# Refining a helical minibinder against a bacterial translational machinery protein

The target, a bacterial translational machinery protein or one domain of it: MRTNVGLWIDHRKAIVVAVTEKGEEIKEIISEVEKQPRRSGDSPLKGTYESHQVPADDSLQRTFTGELNVYYDAVIAYIRDAESILIFGPGEAKEELKERLEKNNLGSRVVGIEIVDKMTNNQISAKTRQYFAKSR

The starting binder, 94 residues long: GEARRLRRIIRRLIALFSAQERRYLQRRLDRLAQRGNMERIIDFGEDLIQRLEYIEEEYEDYEYDEEFRRFRRRFRSARREFRRFRREWLRRNQ

In silico complex, binder last:
């Protein structure tokens, strides 16, 4: 069975549309990364964050990157068997996912990468169907 | 030129984050600017906006607080400038 995938992705979630000869399936995969951008004891509104002696930016960067990689690996596990993958999204996640796919020897499966704004599930589904209908 | 204008807009967005986050985000902006890829910098700016929208939402109960209202005005102004730049750039380059 041949599966073509279109997916909309940002750092908060991925909406995956899998199209096969049997029909279409849609899956939402949620990132844990943006759940808790917390500041202990202070508000971003005052700009006085330094009283809390937070570890160096590199520590926060490593935590953020690690959580994103868990998220990207979950997306990849879901789409690993797809023959063709179209990636689209408004920010950096689309390129970061593509780079992770390349590290997993799946880079050749990516047939396109596109900048788009927020989309509804119906719009994501329609874009996926239209893209793969044109490639016949 | 366009790269300098985009970087200025991104710095307006970065200024709205905590001191710790600002240092990290500025280093990321500097690395992206060294590579010269406008699309990557634009994508970075969109991610900053989404994070700031989350922060705005988190502090919605502070709507009468003067610091929050100042944050919201500054954010919405910077977001408007960025969105205009992004729309114009994409129209010319896609």
């Amino acid at each position: 069975m041949r599966t073509n995938v279109g997916l909309w992705i940002d750092h908060r979630k991925a909406i995956v549309v899998a199209v096969t000869e049997k029909g279409e399936e849609i899956k939402e995969i949620i990132s844990e990364v943006e759940k808790q951008p917390r500041r202990s004891g202070d508000s971003p509104l005052k700009g006085t964050y330094e009283s809390h002696q937070v570890p160096a930016d590199d520590s926060l960067q490593r935590t953020f990157t690690g959580e994103l990689n868990v998220y990207y690996d979950a997306v990849i596990a879901y789409i690993r068997d797809a023959e063709s993958i179209l990636i689209f999204g408004p920010g950096e996640a689309k390129e970061e996912l593509k780079e992770r796919l390349e590290k997993n020897n799946l880079g050749s499966r990516v047939v396109g990468i596109e900048i788009v704004d927020k989309m509804t599930n119906n719009q994501i589904s329609a874009k996926t169907r239209q893209y793969f209908a044109k490639s016949r | 030129g366009e790269a300098r204008r985009l970087r200025r807009i991104i710095r307006r967005l970065i200024a709205l984050f905590s001191a710790q986050e600002r240092r990290y985000l500025q280093r990321r902006l500097d690395r992206l600017a060294q590579r010269g890829n406008m699309e990557r910098i634009i994508d970075f700016g969109e991610d900053l906006i989404q994070r700031l929208e989350y922060i705005e939402e988190e502090y919605e109960d502070y709507e009468y607080d003067e610091e929050f209202r100042r944050f919201r005005r500054r954010f919405r102004s910077a977001r408007r400038e960025f969105r205009r730049f992004r729309r114009e750039w994409l129209r010319r380059n896609q």

At the start, binder helix 3 lies across target P90, G91, E92, K94 and E95 and extends toward target R12. Helix 2 forms salt bridges with target R39, D57 and E92. Helix 4 reaches target L45, in a loop, and target I115 and D117, at the end of a strand. All structures and outcomes here are computed, and none has been checked by experiment.

## Trial 1: E46→Y

Relative to the starting design, E46→Y makes the predicted interaction much stronger. The helix 3 glutamate touches target P90, whereas tyrosine covers both P90 and G91, probably because a flat ring suits a proline and exposed glycine backbone. The binder also shifts, bringing its Q50 to target D10 and R12 while its R40 loses a salt bridge to target E99. This becomes the running best.

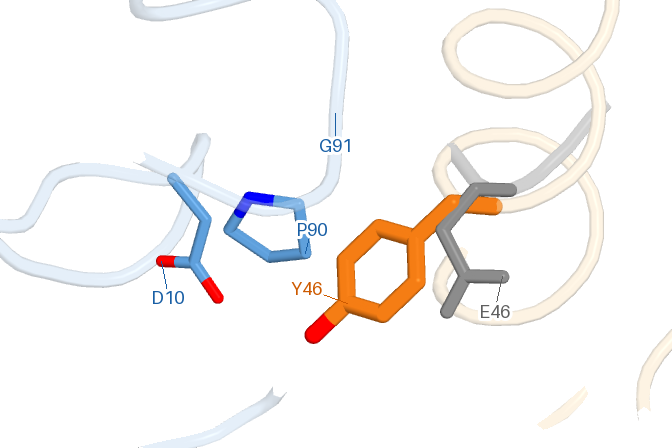
E46→Y beside target D10, P90 and G91, with the old side chain gray, the new one orange and target residues blue. Each close-up shows one of several predicted models, with close polar atoms joined by dashes; a bond that most other predictions lack is treated as absent in the text.

## Trial 2: Y46→K

Per the model, Y46→K greatly impairs recognition of the target. The binder can no longer be placed reliably, so there are no new contacts to read. Presumably a flexible, charged chain is a poor substitute for the ring over target P90 and G91. Tyrosine stays.

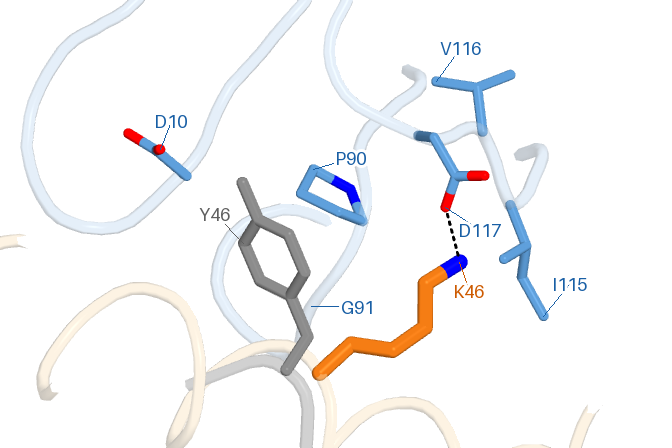
Y46→K with target D10, P90, G91 and I115 to D117.

## Trial 3: D47→E

For the D47→E variant, predicted affinity declines sharply. The helix 3 aspartate nestles against target H11, G91 and E92, hydrogen bonding to the E92 backbone despite the nearby like charge. Glutamate keeps that bond and adds one to H11, but loses G91. The contacts hardly account for so large a drop, though the extra length may fit badly. Aspartate stays.

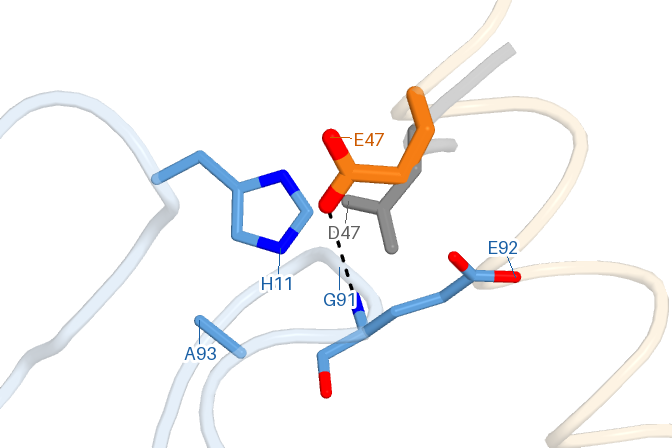
D47→E beside target H11, G91, E92 and A93.

## Trial 4: Q20→E

Q20→E comes out neutral for predicted binding. The helix 2 glutamine only grazes target V54, and glutamate sits more fully against it. That hydrophobic neighbor offers the new charge no partner, which may be why nothing is gained. The running best is unchanged.

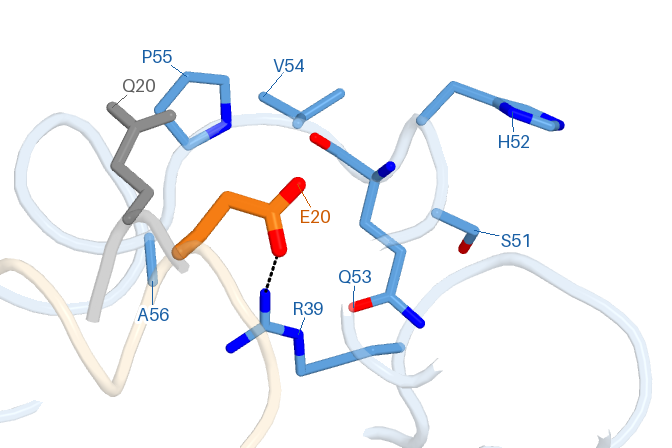
Q20→E near target R39 and the stretch from S51 to A56.

## Trial 5: L90→W

After L90→W, the binder is predicted to hold the target more loosely than the running best does. The helix 4 leucine rests on target I115. Tryptophan spreads onto V116 and D117 too, but the binder shifts and its Q94 loses a hydrogen bond to the I115 backbone. The ring may be too bulky, and it is not kept.

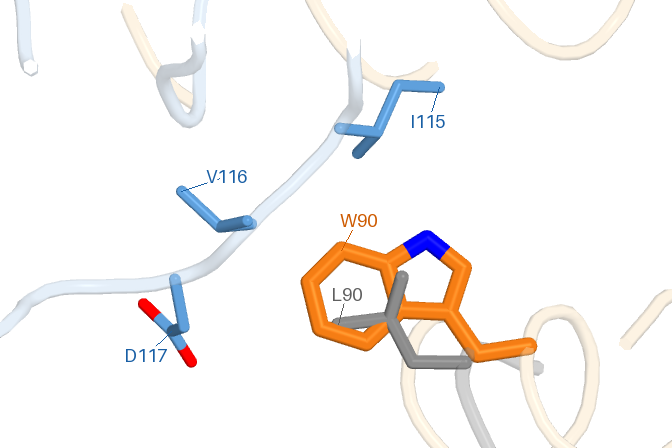
L90→W against target I115, V116 and D117.

## Trial 6: L90→V

If we introduce L90→V, we see looser predicted binding. Valine scarcely reaches target I115, although binder R86 now leans on that residue. With larger and smaller replacements both losing, leucine seems to be the size that fits, and it stays.

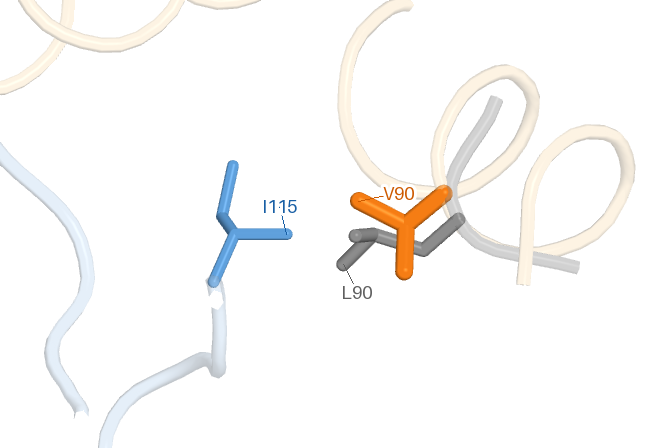
L90→V beside target I115.

## Trial 7: Y24→W

Relative to the running best, Y24→W leaves the predicted interaction about as strong. On helix 2, tyrosine lies against target Q61 and hydrogen bonds to it. Tryptophan keeps the contact without the bond, suggesting that the bond contributes little. The replacement is not carried forward.

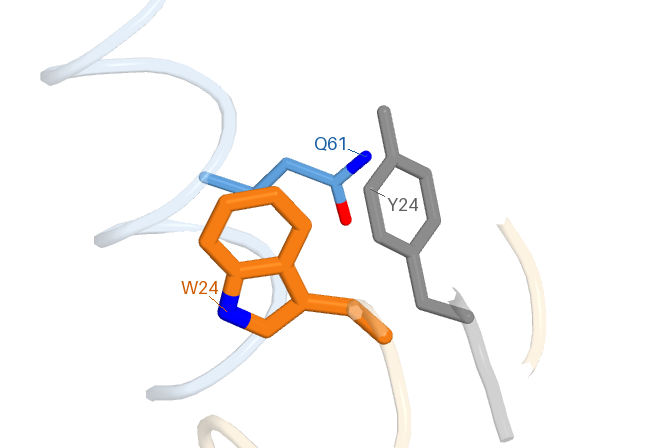
Y24→W beside target Q61.

## Trial 8: F17→M/D47→A

Per the model, F17→M/D47→A impairs recognition. Binder loop residue 17 goes from no stable contact to brushing target T48. Alanine at 47 still touches target E92 but gives up H11, G91 and the backbone hydrogen bond. That loss is the likelier cause, though the pair does not isolate it. Neither replacement is kept.

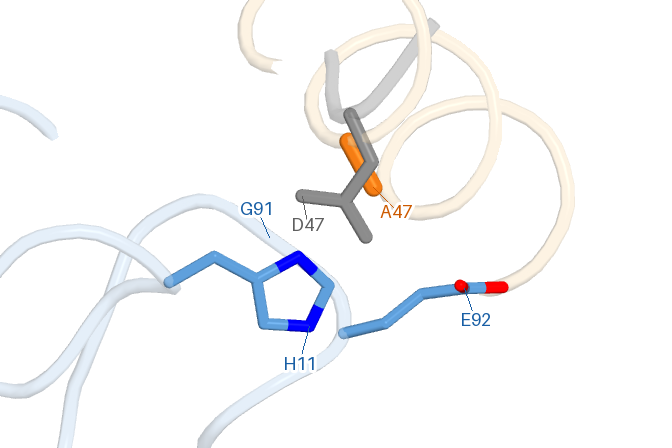
D47→A beside target H11, G91 and E92.

## Trial 9: L16→F/E39→R

For the L16→F/E39→R variant, predicted affinity holds steady. L16, on helix 1, has no lasting target contact, and phenylalanine just reaches target Y49. On helix 3, arginine trades the glutamate's contact with target I115 for glancing ones with I113 and I115. Binder R40 regains its salt bridge to target E99, but the running best stands.

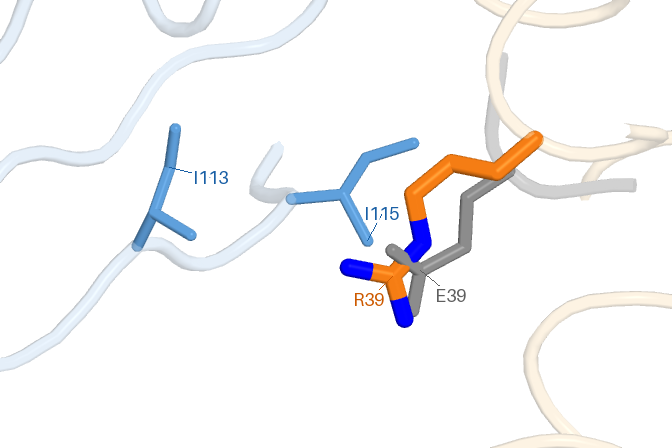
E39→R near target I113 and I115.

## Trial 10: D47→Y

D47→Y is strongly destabilizing for the modelled complex. The binder adopts a different pose, with residue 47 against target Q61 and F64 instead of H11, G91 and E92. The aspartate's niche probably has no room for this ring, and the replacement is dropped.

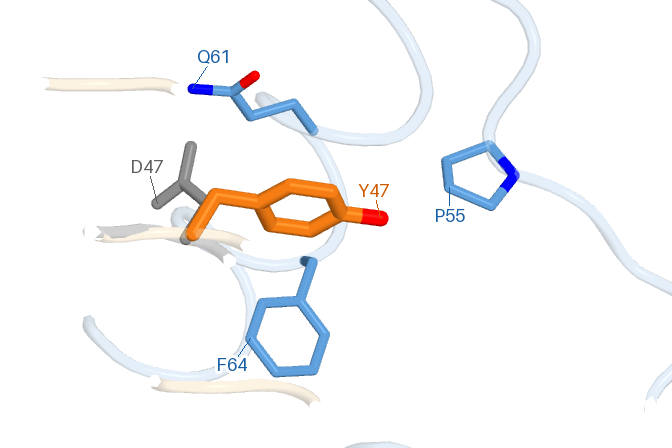
D47→Y with target P55, Q61 and F64, the old binder laid onto the new pose.

## Trial 11: Q50→K

After Q50→K, the binder's predicted grip is looser. The helix 3 glutamine hydrogen bonds to target D10, lies along target R12 and shares a backbone hydrogen bond with it. Lysine keeps only a faint contact with R12 and forms no salt bridge to D10. A neutral amide probably suits this spot between opposite charges better, so glutamine stays.

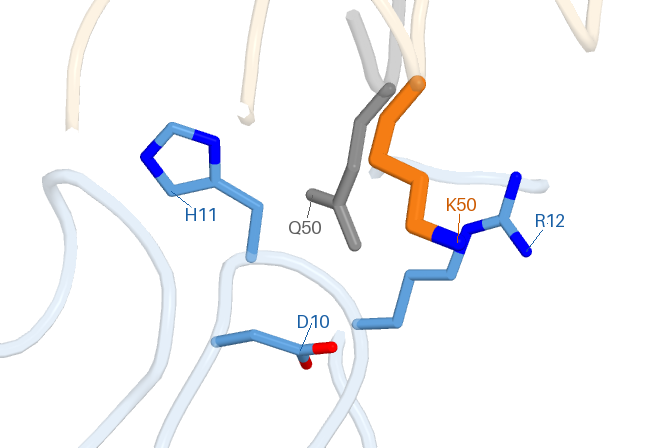
Q50→K beside target D10, H11 and R12.

## Trial 12: L16→W/E53→I

With L16→W/E53→I, we see steady predicted binding. Tryptophan skims target P44, while residue 53 on helix 3 has no stable target contact in either form. The binder shifts and its Q50 loses contacts with target D10 and R12, and the contacts do not explain why this costs so little. Neither replacement is kept.

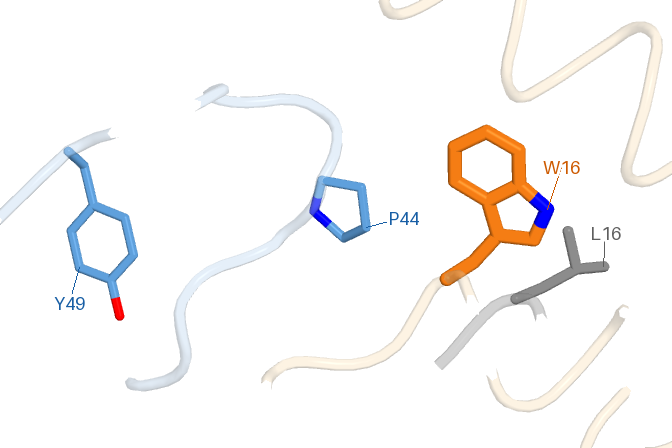
L16→W near target P44 and Y49.

## Trial 13: Y24→D/R28→L

Relative to the running best, Y24→D/R28→L makes the predicted interaction much weaker. No dependable placement emerges. The pair removes both the ring against target Q61 and the salt bridge from binder R28 to target E92, leaving helix 2 more acidic beside an acidic surface. Either replacement could be responsible, and both are dropped.

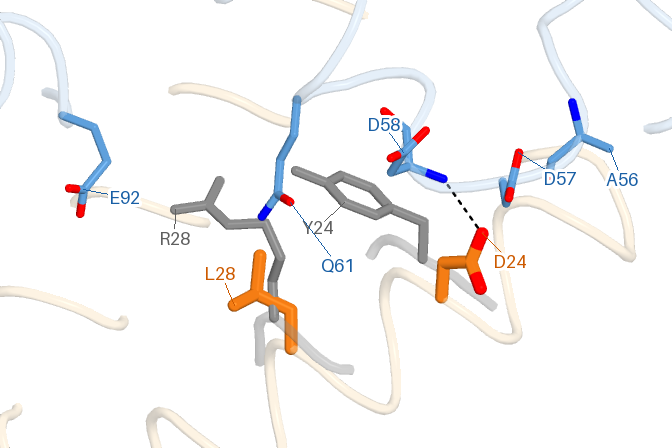
Y24→D/R28→L with target A56, D57, D58, Q61 and E92.

## Trial 14: L16→M

Per the model, L16→M leaves recognition intact. Where leucine makes no stable contact, methionine brushes target P44, and binder Y24 loses its hydrogen bond to target Q61. Position 16 looks peripheral, and leucine stays.

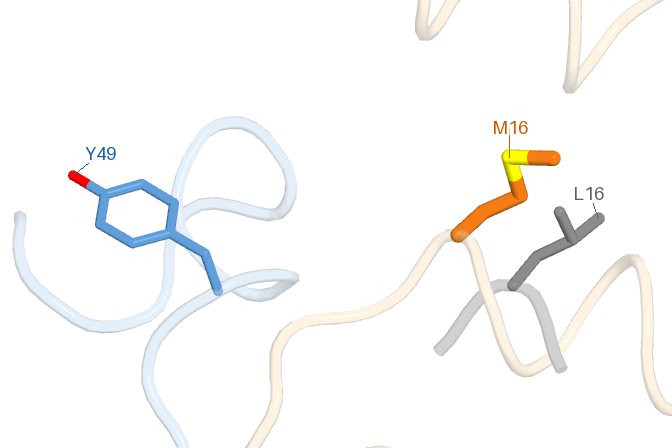
L16→M near target Y49.

## Trial 15: I42→L/R74→V

For the I42→L/R74→V variant, predicted affinity improves. On helix 3, isoleucine only grazes target I115, whereas leucine, branching farther from the backbone, settles against it. Residue 74 on helix 4 has no stable target contact before or after. Binder Y46 gains a hydrogen bond to target D10, while binder Y24 leaves target Q61. Better hydrophobic packing is a plausible cause, but neither replacement is tested alone. Both enter the running best.

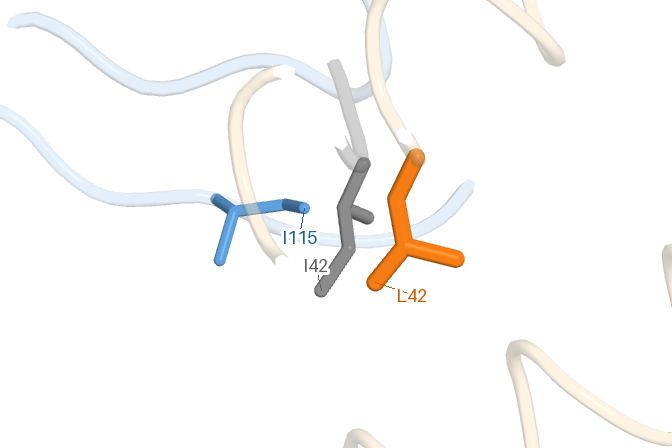
I42→L beside target I115.

## Trial 16: L16→I/E67→A

L16→I/E67→A is neutral for predicted binding. Isoleucine gains a contact with target Y49, while alanine on helix 4 retains little of the glutamate's contact with target L45. The effects may be small or may cancel, and the pair is not kept.

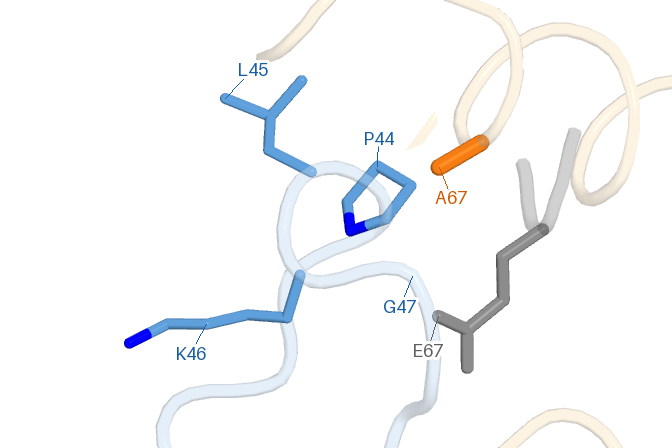
E67→A beside target P44, L45, K46 and G47.

## Trial 17: D47→H

After D47→H, the binder is expected to hold on far more loosely. Histidine touches target H11 but loses E92 and its backbone hydrogen bond. Every larger residue tried here fares much worse, which suggests a tight site suited to a short hydrogen bond acceptor. Aspartate stays.

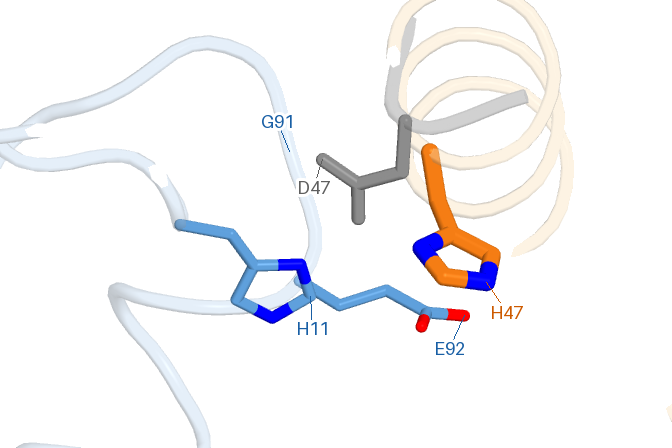
D47→H beside target H11, G91 and E92.

## Trial 18: D43→S

If we introduce D43→S, we see tighter predicted binding. Both residues lie on helix 3 against target G91 and E92, but serine turns the salt bridge with target K94 into a hydrogen bond. Binder D47 also regains contact with G91. Shedding bulk and a negative charge near target E92 may outweigh the lost ion pair. Serine joins the running best.

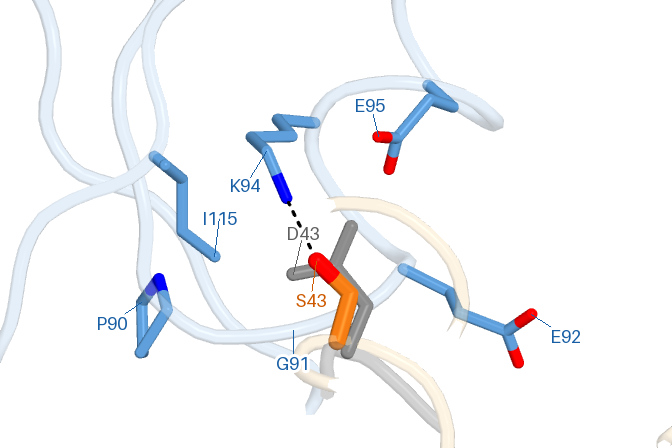
D43→S among target P90, G91, E92, K94, E95 and I115.

## Trial 19: E67→D

Relative to the running best, E67→D makes the predicted interaction neither stronger nor weaker. The shorter aspartate only brushes target L45, so the glutamate's fuller contact apparently matters little. The replacement is not kept.

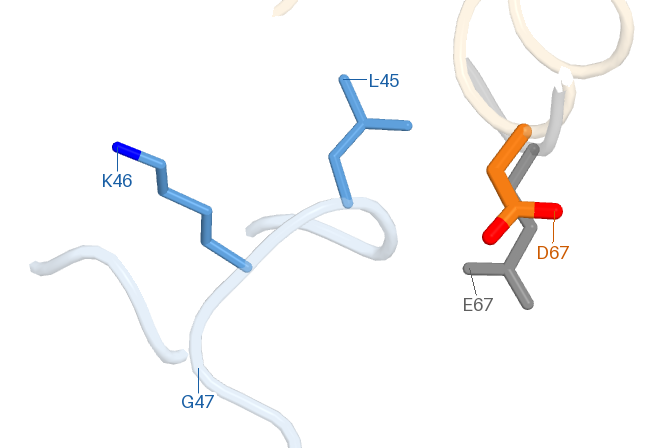
E67→D beside target L45, K46 and G47.

## The final design

The overall best comes from trial 18 and carries I42→L/D43→S/E46→Y/R74→V. It is predicted to bind far better than the starting design, with a confidently modelled interface.

Its sequence: GEARRLRRIIRRLIALFSAQERRYLQRRLDRLAQRGNMERILSFGYDLIQRLEYIEEEYEDYEYDEEFRRFRRVFRSARREFRRFRREWLRRNQ

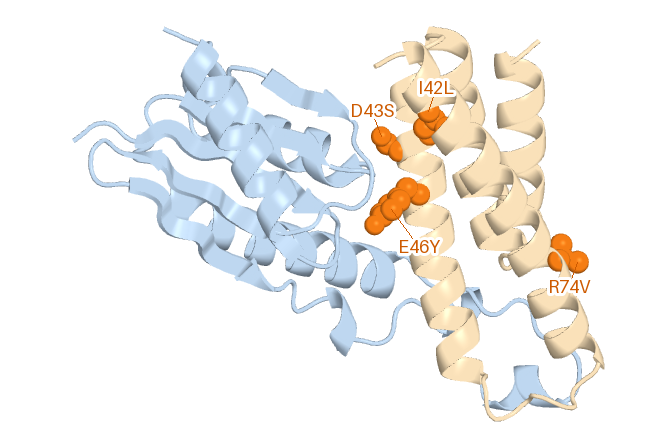
The final complex, with the target pale blue, the binder pale orange and side chains that differ from the start as orange spheres.

## What this target wants

The predictions favor an interface built around binder helix 3. They favor tyrosine at 46 to cover target P90 and G91 and reach D10, aspartate at 47 to meet the target E92 backbone, serine at 43 beside target K94, and glutamine at 50 between target D10 and R12. Target I115 suits medium-sized hydrophobic partners: leucine at 90 and probably at 42, the latter tested only together with R74→V.

Around this core, binder R28 pairs with target E92, binder R86 pairs with target D117, and binder Y59, Y62, F68 and F71 gather around target P44 and L45, though none is tested alone. Binder positions 16, 20 and 67 appear tolerant, and 24 accepts either aromatic residue tried.

The predictions argue against lysine at 46 or 50, larger side chains at 47, tryptophan or valine at 90, and removing the ring at 24 together with the arginine at 28. At this site, close fit appears to count for more than added bulk or charge.